The target is an Hpt domain-containing protein from Devosia: MTEPVPFEITMAALREHFTTRARSEGEELKLLAGTVVVDETALKRIRRIAHSLAGAAAIFGMPAVSTEAADLEEAIVDGAPENDIASQSTLLADRLTNLGSCQPA

The starting binder is a nanobody: QVQLQESGGGLVQAGGSLRLSCKASGITSRDLIMTWYRQAPGKERELVALITYSGFTDTVDSVKGRFTISRDNVQNTVYLEMNNLKPEDTAVYYCNAISPKKPAEYWGQGTQVTVSS

The two are predicted to dock like this:
């Protein structure tokens, strides 16, 4: 049995990995939001991104991301107008691409 | 007390497949992040894949599309399905569990994977 790796080092590395992935998904989400009105495949991808972030972001210290992603997923499940989904997707994308900023949400 | 036990390692030819298992005992925690790491000879330990209790998964770019992480909540087991294996995947693979809220971190003992060319 080796000495345990300090929790804080491990958690920081996982958070950095998540943050990098989340910024990339934010860039993708910006593009998808522009096509959701005309592309049903974009809606499915948006829902998958939202579901994934809603389940994980709070664990990594980003509860606003989890809340916004859950709201977006619910809007899609409830059949909200595609323009509303595009607007919510754009807002979430802006938050994701700004992760690591000192700016409050 | 949480204990992690890896299994499923071994020798495989390039292009082959293996499925690693990490059975966790002493937990049913809903806050665990489960992770696979690997360490090749002469290299530092590196992240391979993670799965959260909520089902979020991610893999590093070098194995994306070839490795899949999954979980069986009934058996408290995390899997790493490894496909299209390459000699550079040769390493000791370690299971890790982290509980952010306690906080706590646990490691398995590792399982050797060797991919022959």
């Amino acid at each position: 049995m080796t000495e345990p790796v300090p929790f804080e080092i491990t958690m920081a590395a996982l958070r950095e990995h998540f943050t990098t992935r989340a910024r990339s998904e934010g860039e993708e989400l910006k593009l998808l939001a522009g096509t959701v009105v005309v592309d049903e495949t974009a809606l499915k991808r948006i829902r998958r991104i939202a579901h994934s972030l809603a389940g994980a972001a709070a664990i990594f210290g980003m509860p606003a991301v989890s809340t916004e992603a859950a709201d977006l997923e619910e809007a899609i499940v409830d059949g909200a107008p595609e323009n509303d989904i595009a607007s919510q997707s754009t807002l979430l994308a802006d938050r994701l691409t700004n992760l690591g900023s000192c700016q409050p949400a | 007390q949480v204990q992690l036990q890896e299994s499923g390692g071994g020798l495989v030819q390039a292009g082959g497949s293996l499925r690693l298992s990490c059975k966790a005992s002493g937990i049913t925690s809903r806050d665990l992040i489960m992770t696979w790491y690997r360490q090749a000879p002469g290299k530092e330990r590196e992240l391979v894949a993670l799965i959260t209790y909520s089902g979020f998964t991610d893999t590093v770019d070098s194995v994306k599309g070839r490795f899949t992480i999954s979980r069986d909540n009934v058996q408290n087991t995390v899997y790493l399905e490894m496909n299209n294996l390459k000699p550079e995947d040769t390493a000791v693979y370690y299971c890790n569990a982290i509980s952010p809220k306690k906080p706590a971190e646990y490691w398995g003992q590792g399982t050797q994977v060797t991919v022959s060319s």

The site is a largely hydrophobic, helical surface. Target F7, T10, M11, L14, H17, F18 and R21 form one part, and S52, G55, A56, I59 and F60 the other. Numbering runs sequentially along each chain, without an antibody scheme.

All structures here are modelled, and every effect on binding comes from a computed interface score rather than a measurement. Each variant carries substitutions in the binder and is compared with its parent, the best design so far, which changes only when a variant is superior.

## Variant 1: T52S

Binder T52, in CDR2, rests against target F60. With serine here, the design is far inferior by the score and cannot be placed reliably on the target. Serine keeps the hydroxyl but lacks threonine's methyl group, which suggests that this small nonpolar contact matters.

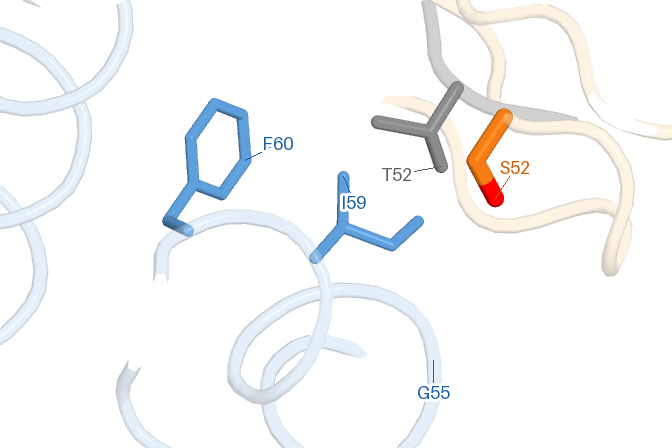
T52S beside target G55, I59 and F60, with the old side chain gray, the new one orange and target residues blue. These views use one predicted model apiece and draw its polar contacts as dashes; some don't hold up in repeat predictions, and the text doesn't count them.

## Variant 2: D58L

D58, also in CDR2, lies against target H17 and R21, with a hydrogen bond to the first and a salt bridge to the second. Leucine is expected to hurt greatly. The pose is uncertain, but a hydrocarbon side chain can make neither polar interaction, a likely cause.

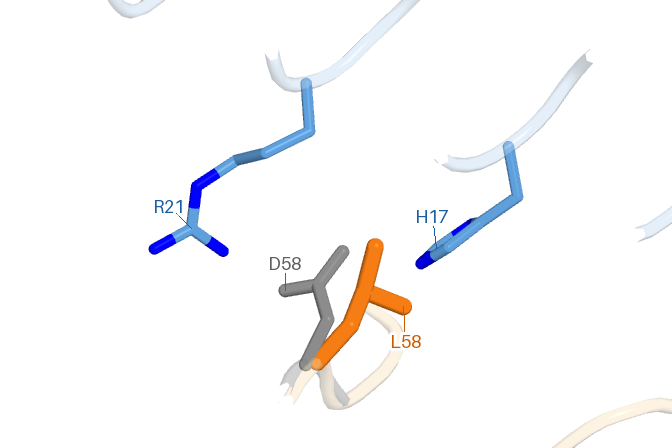
D58L laid onto the parent's pose, near target H17 and R21.

## Variant 3: I98Y

In CDR3, I98 nestles among target F7, T10 and M11. The tyrosine variant is inferior by the score. No dependable pose emerges, though a large, rigid ring may simply fit this space poorly.

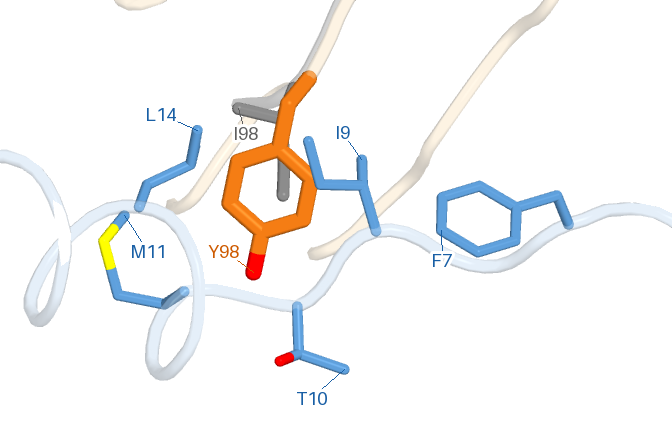
I98Y among target F7, T10, M11 and L14.

## Variant 4: P103F

P103 of CDR3 contacts target F7. Phenylalanine leaves the score about where it was. It meets the same residue, so an aromatic ring apparently offers little beyond what proline supplies.

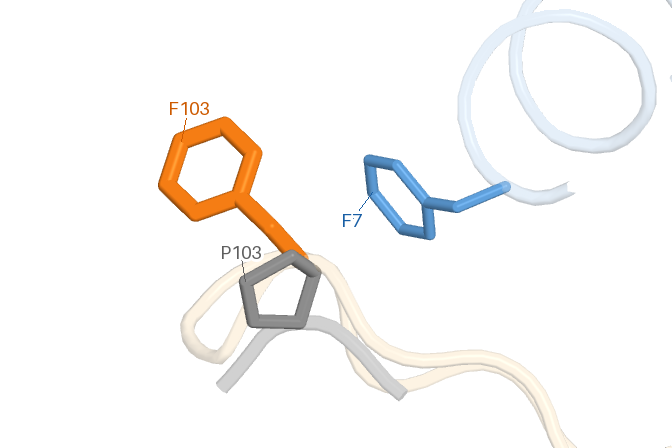
P103F next to target F7.

## Variant 5: T59K

Binder T59, in CDR2, only grazes target H17. The substitution is neutral by the score. Lysine finds no steady partner, and binder D58 loses its salt bridge to target R21, hinting that the bridge is dispensable.

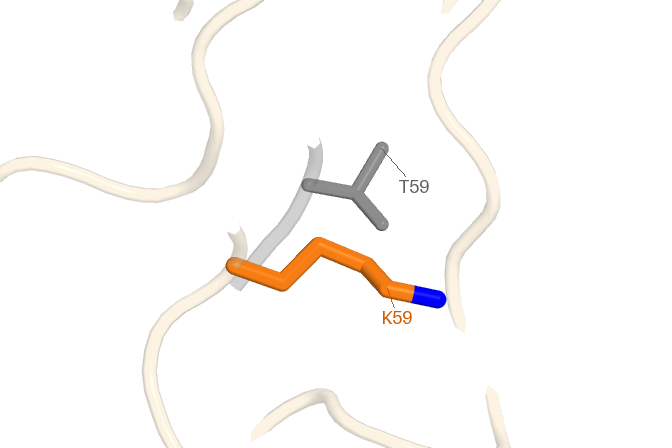
T59K, with no target residue near enough to draw.

## Variant 6: F56W

Binder F56, in CDR2, sits against target F18, S52 and A56. Tryptophan is expected to help, and this variant becomes the parent. W56 keeps those contacts and adds target R21 and F60. Its larger ring system probably spans the two parts of the site more fully.

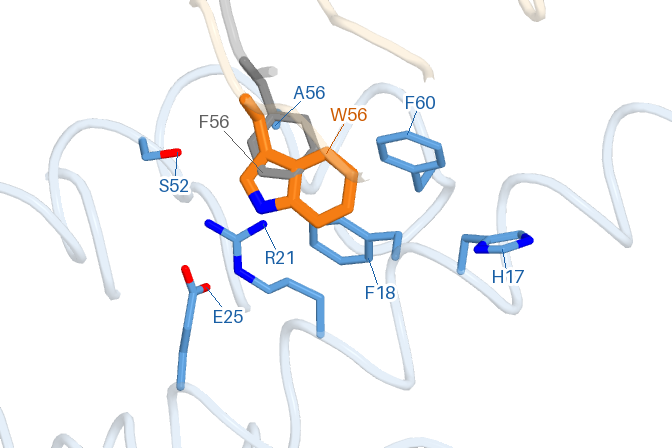
F56W with target F18, R21, S52, A56 and F60.

## Variant 7: D31L+T52D

D31 in CDR1 brushes target I59, while binder T52 now contacts target I59 and F60. The pair is far inferior by the score, with no trustworthy pose. A carboxylate beside hydrophobic residues is a plausible cause, since burying a charge is costly, but neither substitution is tested alone.

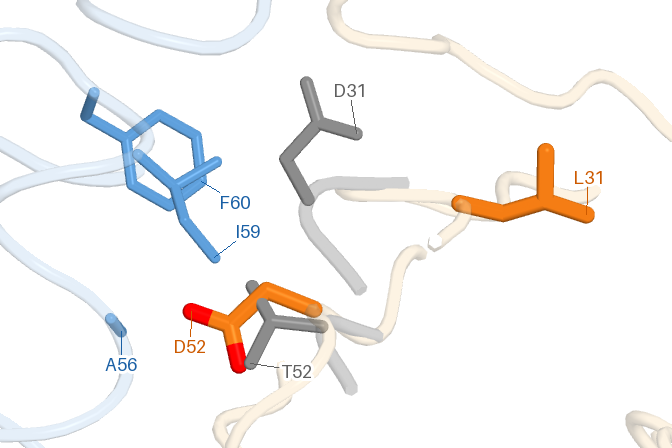
D31L+T52D laid onto the parent's pose, near target A56, I59 and F60.

## Variant 8: D58F

In this parent, binder D58 hydrogen-bonds to target H17. Phenylalanine is expected to hurt severely. Its ring lies against H17 but cannot form the bond, so contact alone seems a poor replacement for the polar interaction.

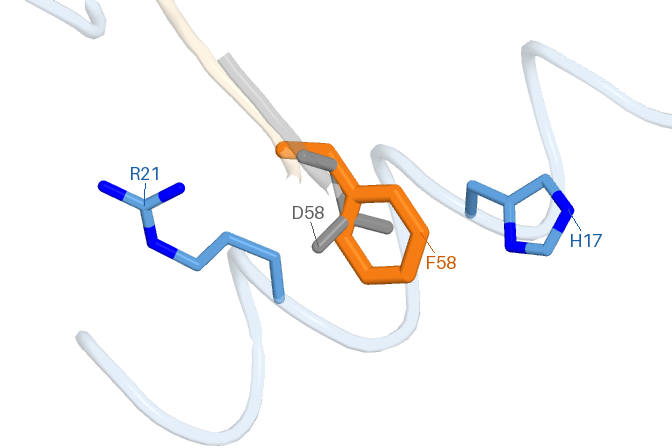
D58F beside target H17 and R21.

## Variant 9: A104V+E105Q

Both positions are in CDR3, where A104 skims target F7 and E105 touches and hydrogen-bonds to target T10. The variant is superior by the score, and both substitutions are carried forward.

V104 still hardly reaches F7. Q105 keeps the bond to T10, adds hydrogen bonds to target E3 and the backbone of V5, and lies against E3 and F7. In the binder framework, R45 gains contact with target P4 and V5, and L47 with target L14. Glutamine's amide can donate hydrogen bonds and avoids charge repulsion with E3. That may explain the gain, although Q105 is not tested separately.

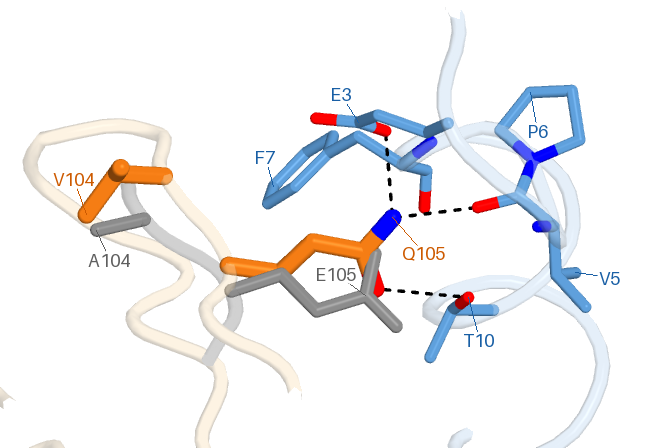
A104V+E105Q with target E3, V5, F7 and T10.

## Variant 10: N96H

N96, at the start of CDR3, has only marginal contact with target T10. Histidine makes no appreciable difference to the score. It settles against T10, and binder P100 reaches target I59, showing that added contacts need not bring a predicted benefit.

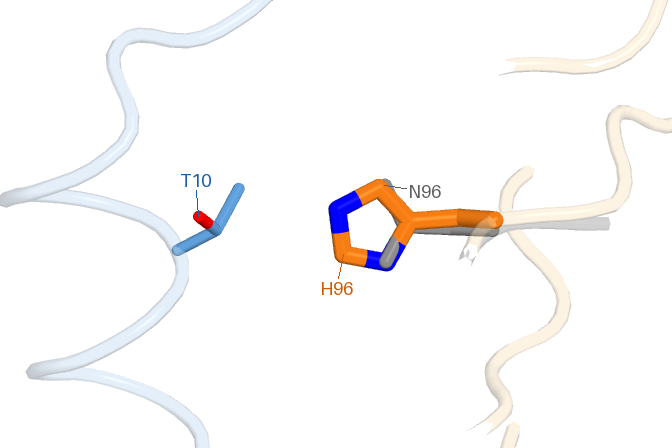
N96H near target T10.

## Variant 11: L50I

L50 in CDR2 touches target L14, H17 and F60. Isoleucine is expected to help and joins the parent. It keeps L14 and H17 but loses F60, so the contacts do not explain the gain. Its branching near the backbone may suit the local structure better.

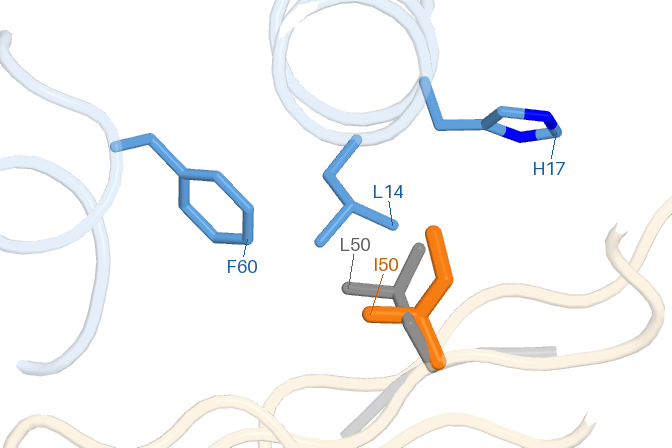
L50I among target L14, H17 and F60.

## Variant 12: S99Y

S99 in CDR3 scarcely meets target F7. Tyrosine scores about level with the parent. It remains just as peripheral, probably the reason its size matters little, although binder V60 picks up target H17 and binder I98 picks up target L14.

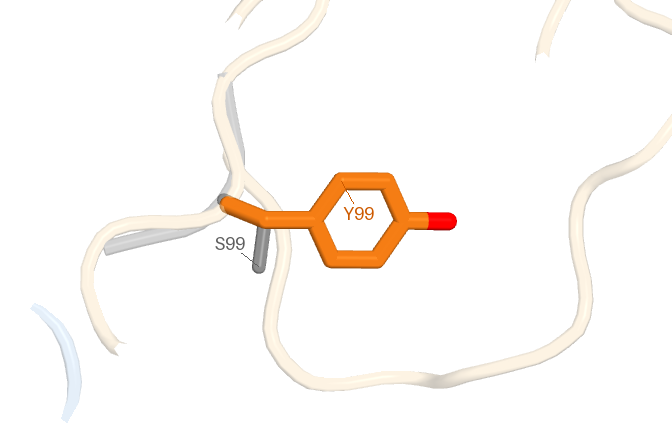
S99Y, with no target residue close enough to show.

## Variant 13: W56V+P103Y

Binder W56 covers target F18, R21, A56 and F60, and binder P103 touches target F7. Together the substitutions are expected to hurt greatly.

V56 reaches only target S52 and G55, while Y103 stays on F7. Binder T52 and Y53 gain target I59, and D58 gains target R21, but I33 loses target M11 and T52 loses target F60. Removing the tryptophan is the likelier cause, since an aromatic at 103 was tolerated earlier, though the pair leaves this unproven.

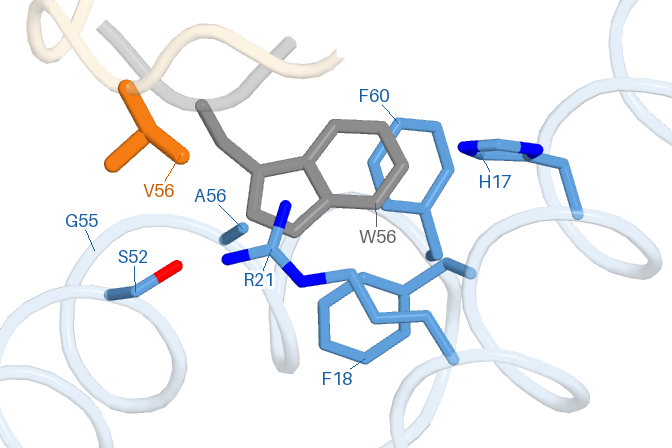
W56V with target F18, R21, S52, G55, A56 and F60.

## Variant 14: I98V

Binder I98 still contacts target F7, T10 and M11. Valine is roughly equivalent by the score, so isoleucine stays. V98 touches target F7 and L14. Both side chains branch at the beta carbon, and that shared shape may be why the smaller one is tolerated.

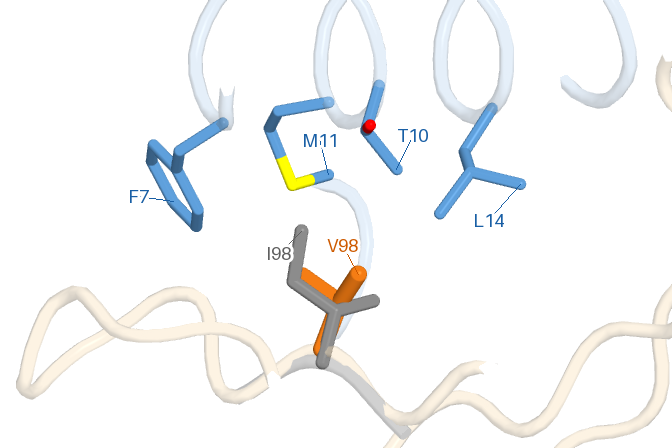
I98V among target F7, T10, M11 and L14.

## Variant 15: D58K

Lysine reverses the charge of binder D58, the hydrogen-bond partner of target H17. The result is far inferior by the score and has no reliable pose. Like leucine and phenylalanine, charged lysine lacks a side-chain hydrogen-bond acceptor, which could account for all three outcomes. Repulsion from target R21 may add to the cost.

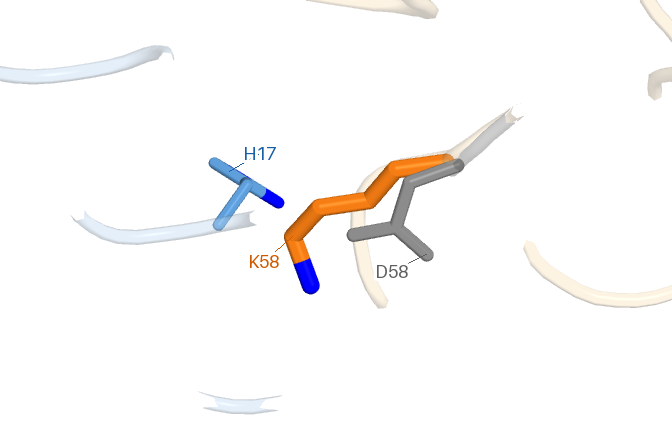
D58K laid onto the parent's pose, beside target H17.

## Variant 16: T52R

Binder T52 leans on target F60. Arginine is expected to hurt badly. It contacts target I59 and hydrogen-bonds to the backbone of G55, while binder W56 gains a hydrogen bond to target S52 and D58 closes against target H17 and R21. However, binder I33, T35 and R45 lose target M11, L14 and P4, respectively. The long side chain seems to shift the interface at a cost its new bond cannot repay.

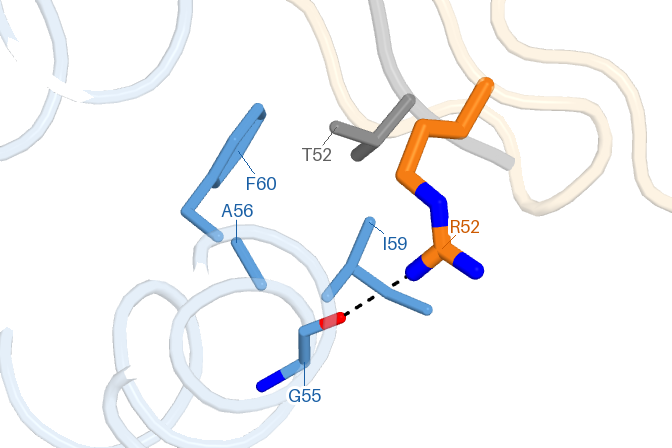
T52R with target G55, A56, I59 and F60.

## Variant 17: I33E+I98L

I33 in CDR1 bridges target M11, L14, I59 and F60, and binder I98 meets target F7, T10 and M11. By the score, this variant is far inferior. L98 keeps the same partners, but E33 retains only I59. Binder I50 also loses target H17, and W56 trades target F60 for S52, while binder T52 gains target I59. A charge in this hydrophobic patch is probably unfavorable, but leucine may share the blame.

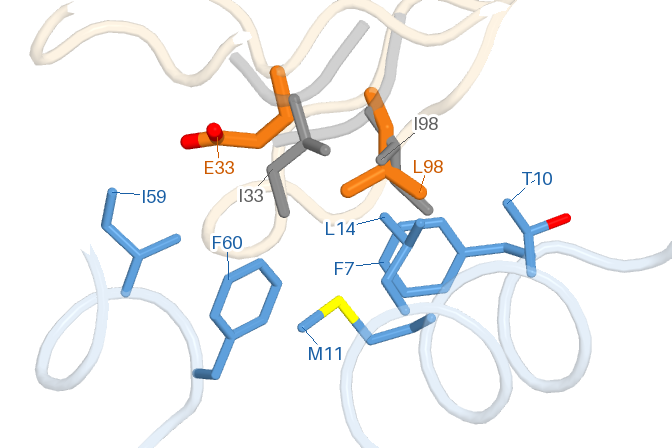
I33E+I98L with target F7, T10, M11, L14, I59 and F60.

## Variant 18: I98M

Here binder I98, against target F7, T10 and M11, changes alone. Methionine is expected to hurt greatly, even though it touches the same residues. Binder L47, P100 and W107 lose target H17, M11 and P4, respectively, while W56 gains target S52 and D58 presses on target H17. A longer, flexible chain may disturb the surrounding fit, consistent with valine being tolerated and tyrosine not.

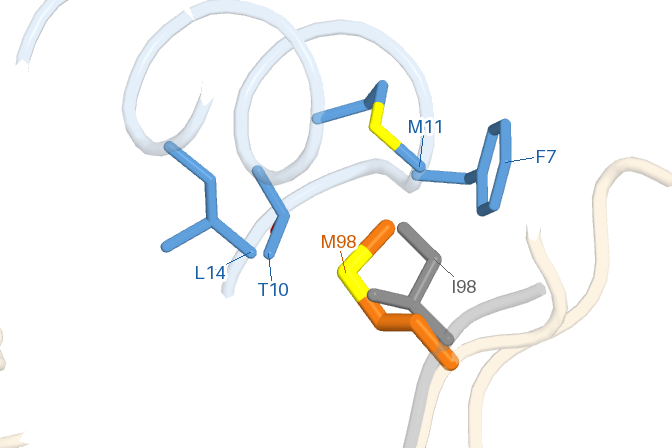
I98M among target F7, T10, M11 and L14.

## Variant 19: V104T

V104 in CDR3 makes glancing contact with target F7. Threonine leaves the score essentially unchanged and is not kept. Its contact is equally faint, suggesting that polarity matters little at this edge.

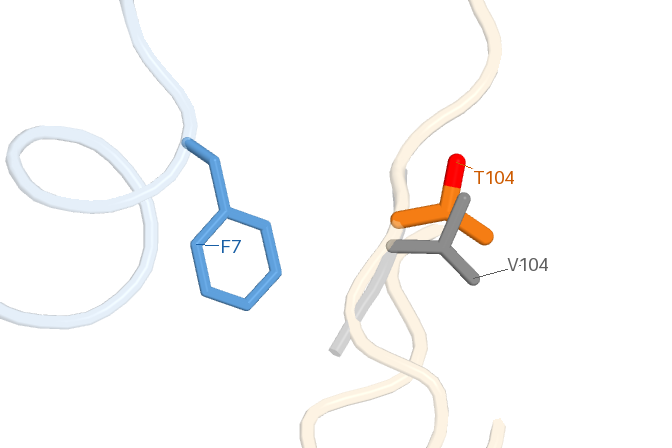
V104T near target F7.

## What the target wants

The best design carries L50I+F56W+A104V+E105Q. It is far superior to the start by the score, and its interface is predicted with confidence.

Its sequence is: QVQLQESGGGLVQAGGSLRLSCKASGITSRDLIMTWYRQAPGKERELVAIITYSGWTDTVDSVKGRFTISRDNVQNTVYLEMNNLKPEDTAVYYCNAISPKKPVQYWGQGTQVTVSS

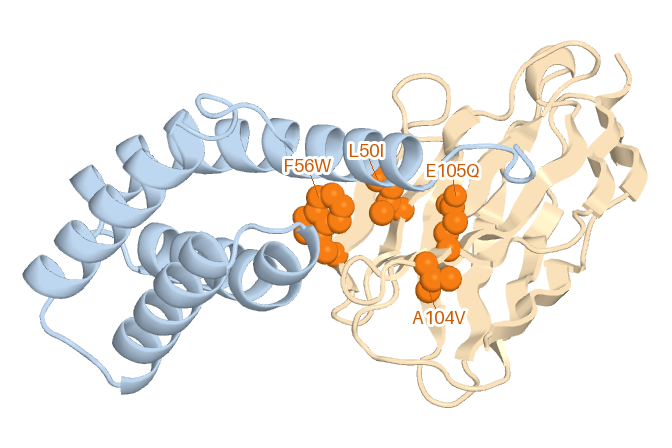
The final complex, with the target pale blue, the binder pale orange and side chains that differ from the start as orange spheres.

The predictions favor a closely fitted hydrophobic center. Binder position 56 prefers a large aromatic, with tryptophan covering target F18, R21, A56 and F60. Position 50 prefers isoleucine to leucine against target L14 and H17, and nonpolar I33 links target M11 and L14 with I59 and F60. Position 98 suits a compact, beta-branched isoleucine or valine, and position 52 favors threonine against target F60.

Around this center, the models favor specific hydrogen bonds: binder D58 to target H17, and Q105, introduced together with V104, to target T10 and the V5 backbone. Binder positions 59, 96, 99, 103 and 104 tolerate the single substitutions tried, without predicted gain.

The predictions argue against shrinking or charging binder T52, replacing D58 with a hydrophobic or positive residue, and placing a long or bulky side chain at 98. Less directly, the paired variants warn against a charge at 33 and a small residue at 56.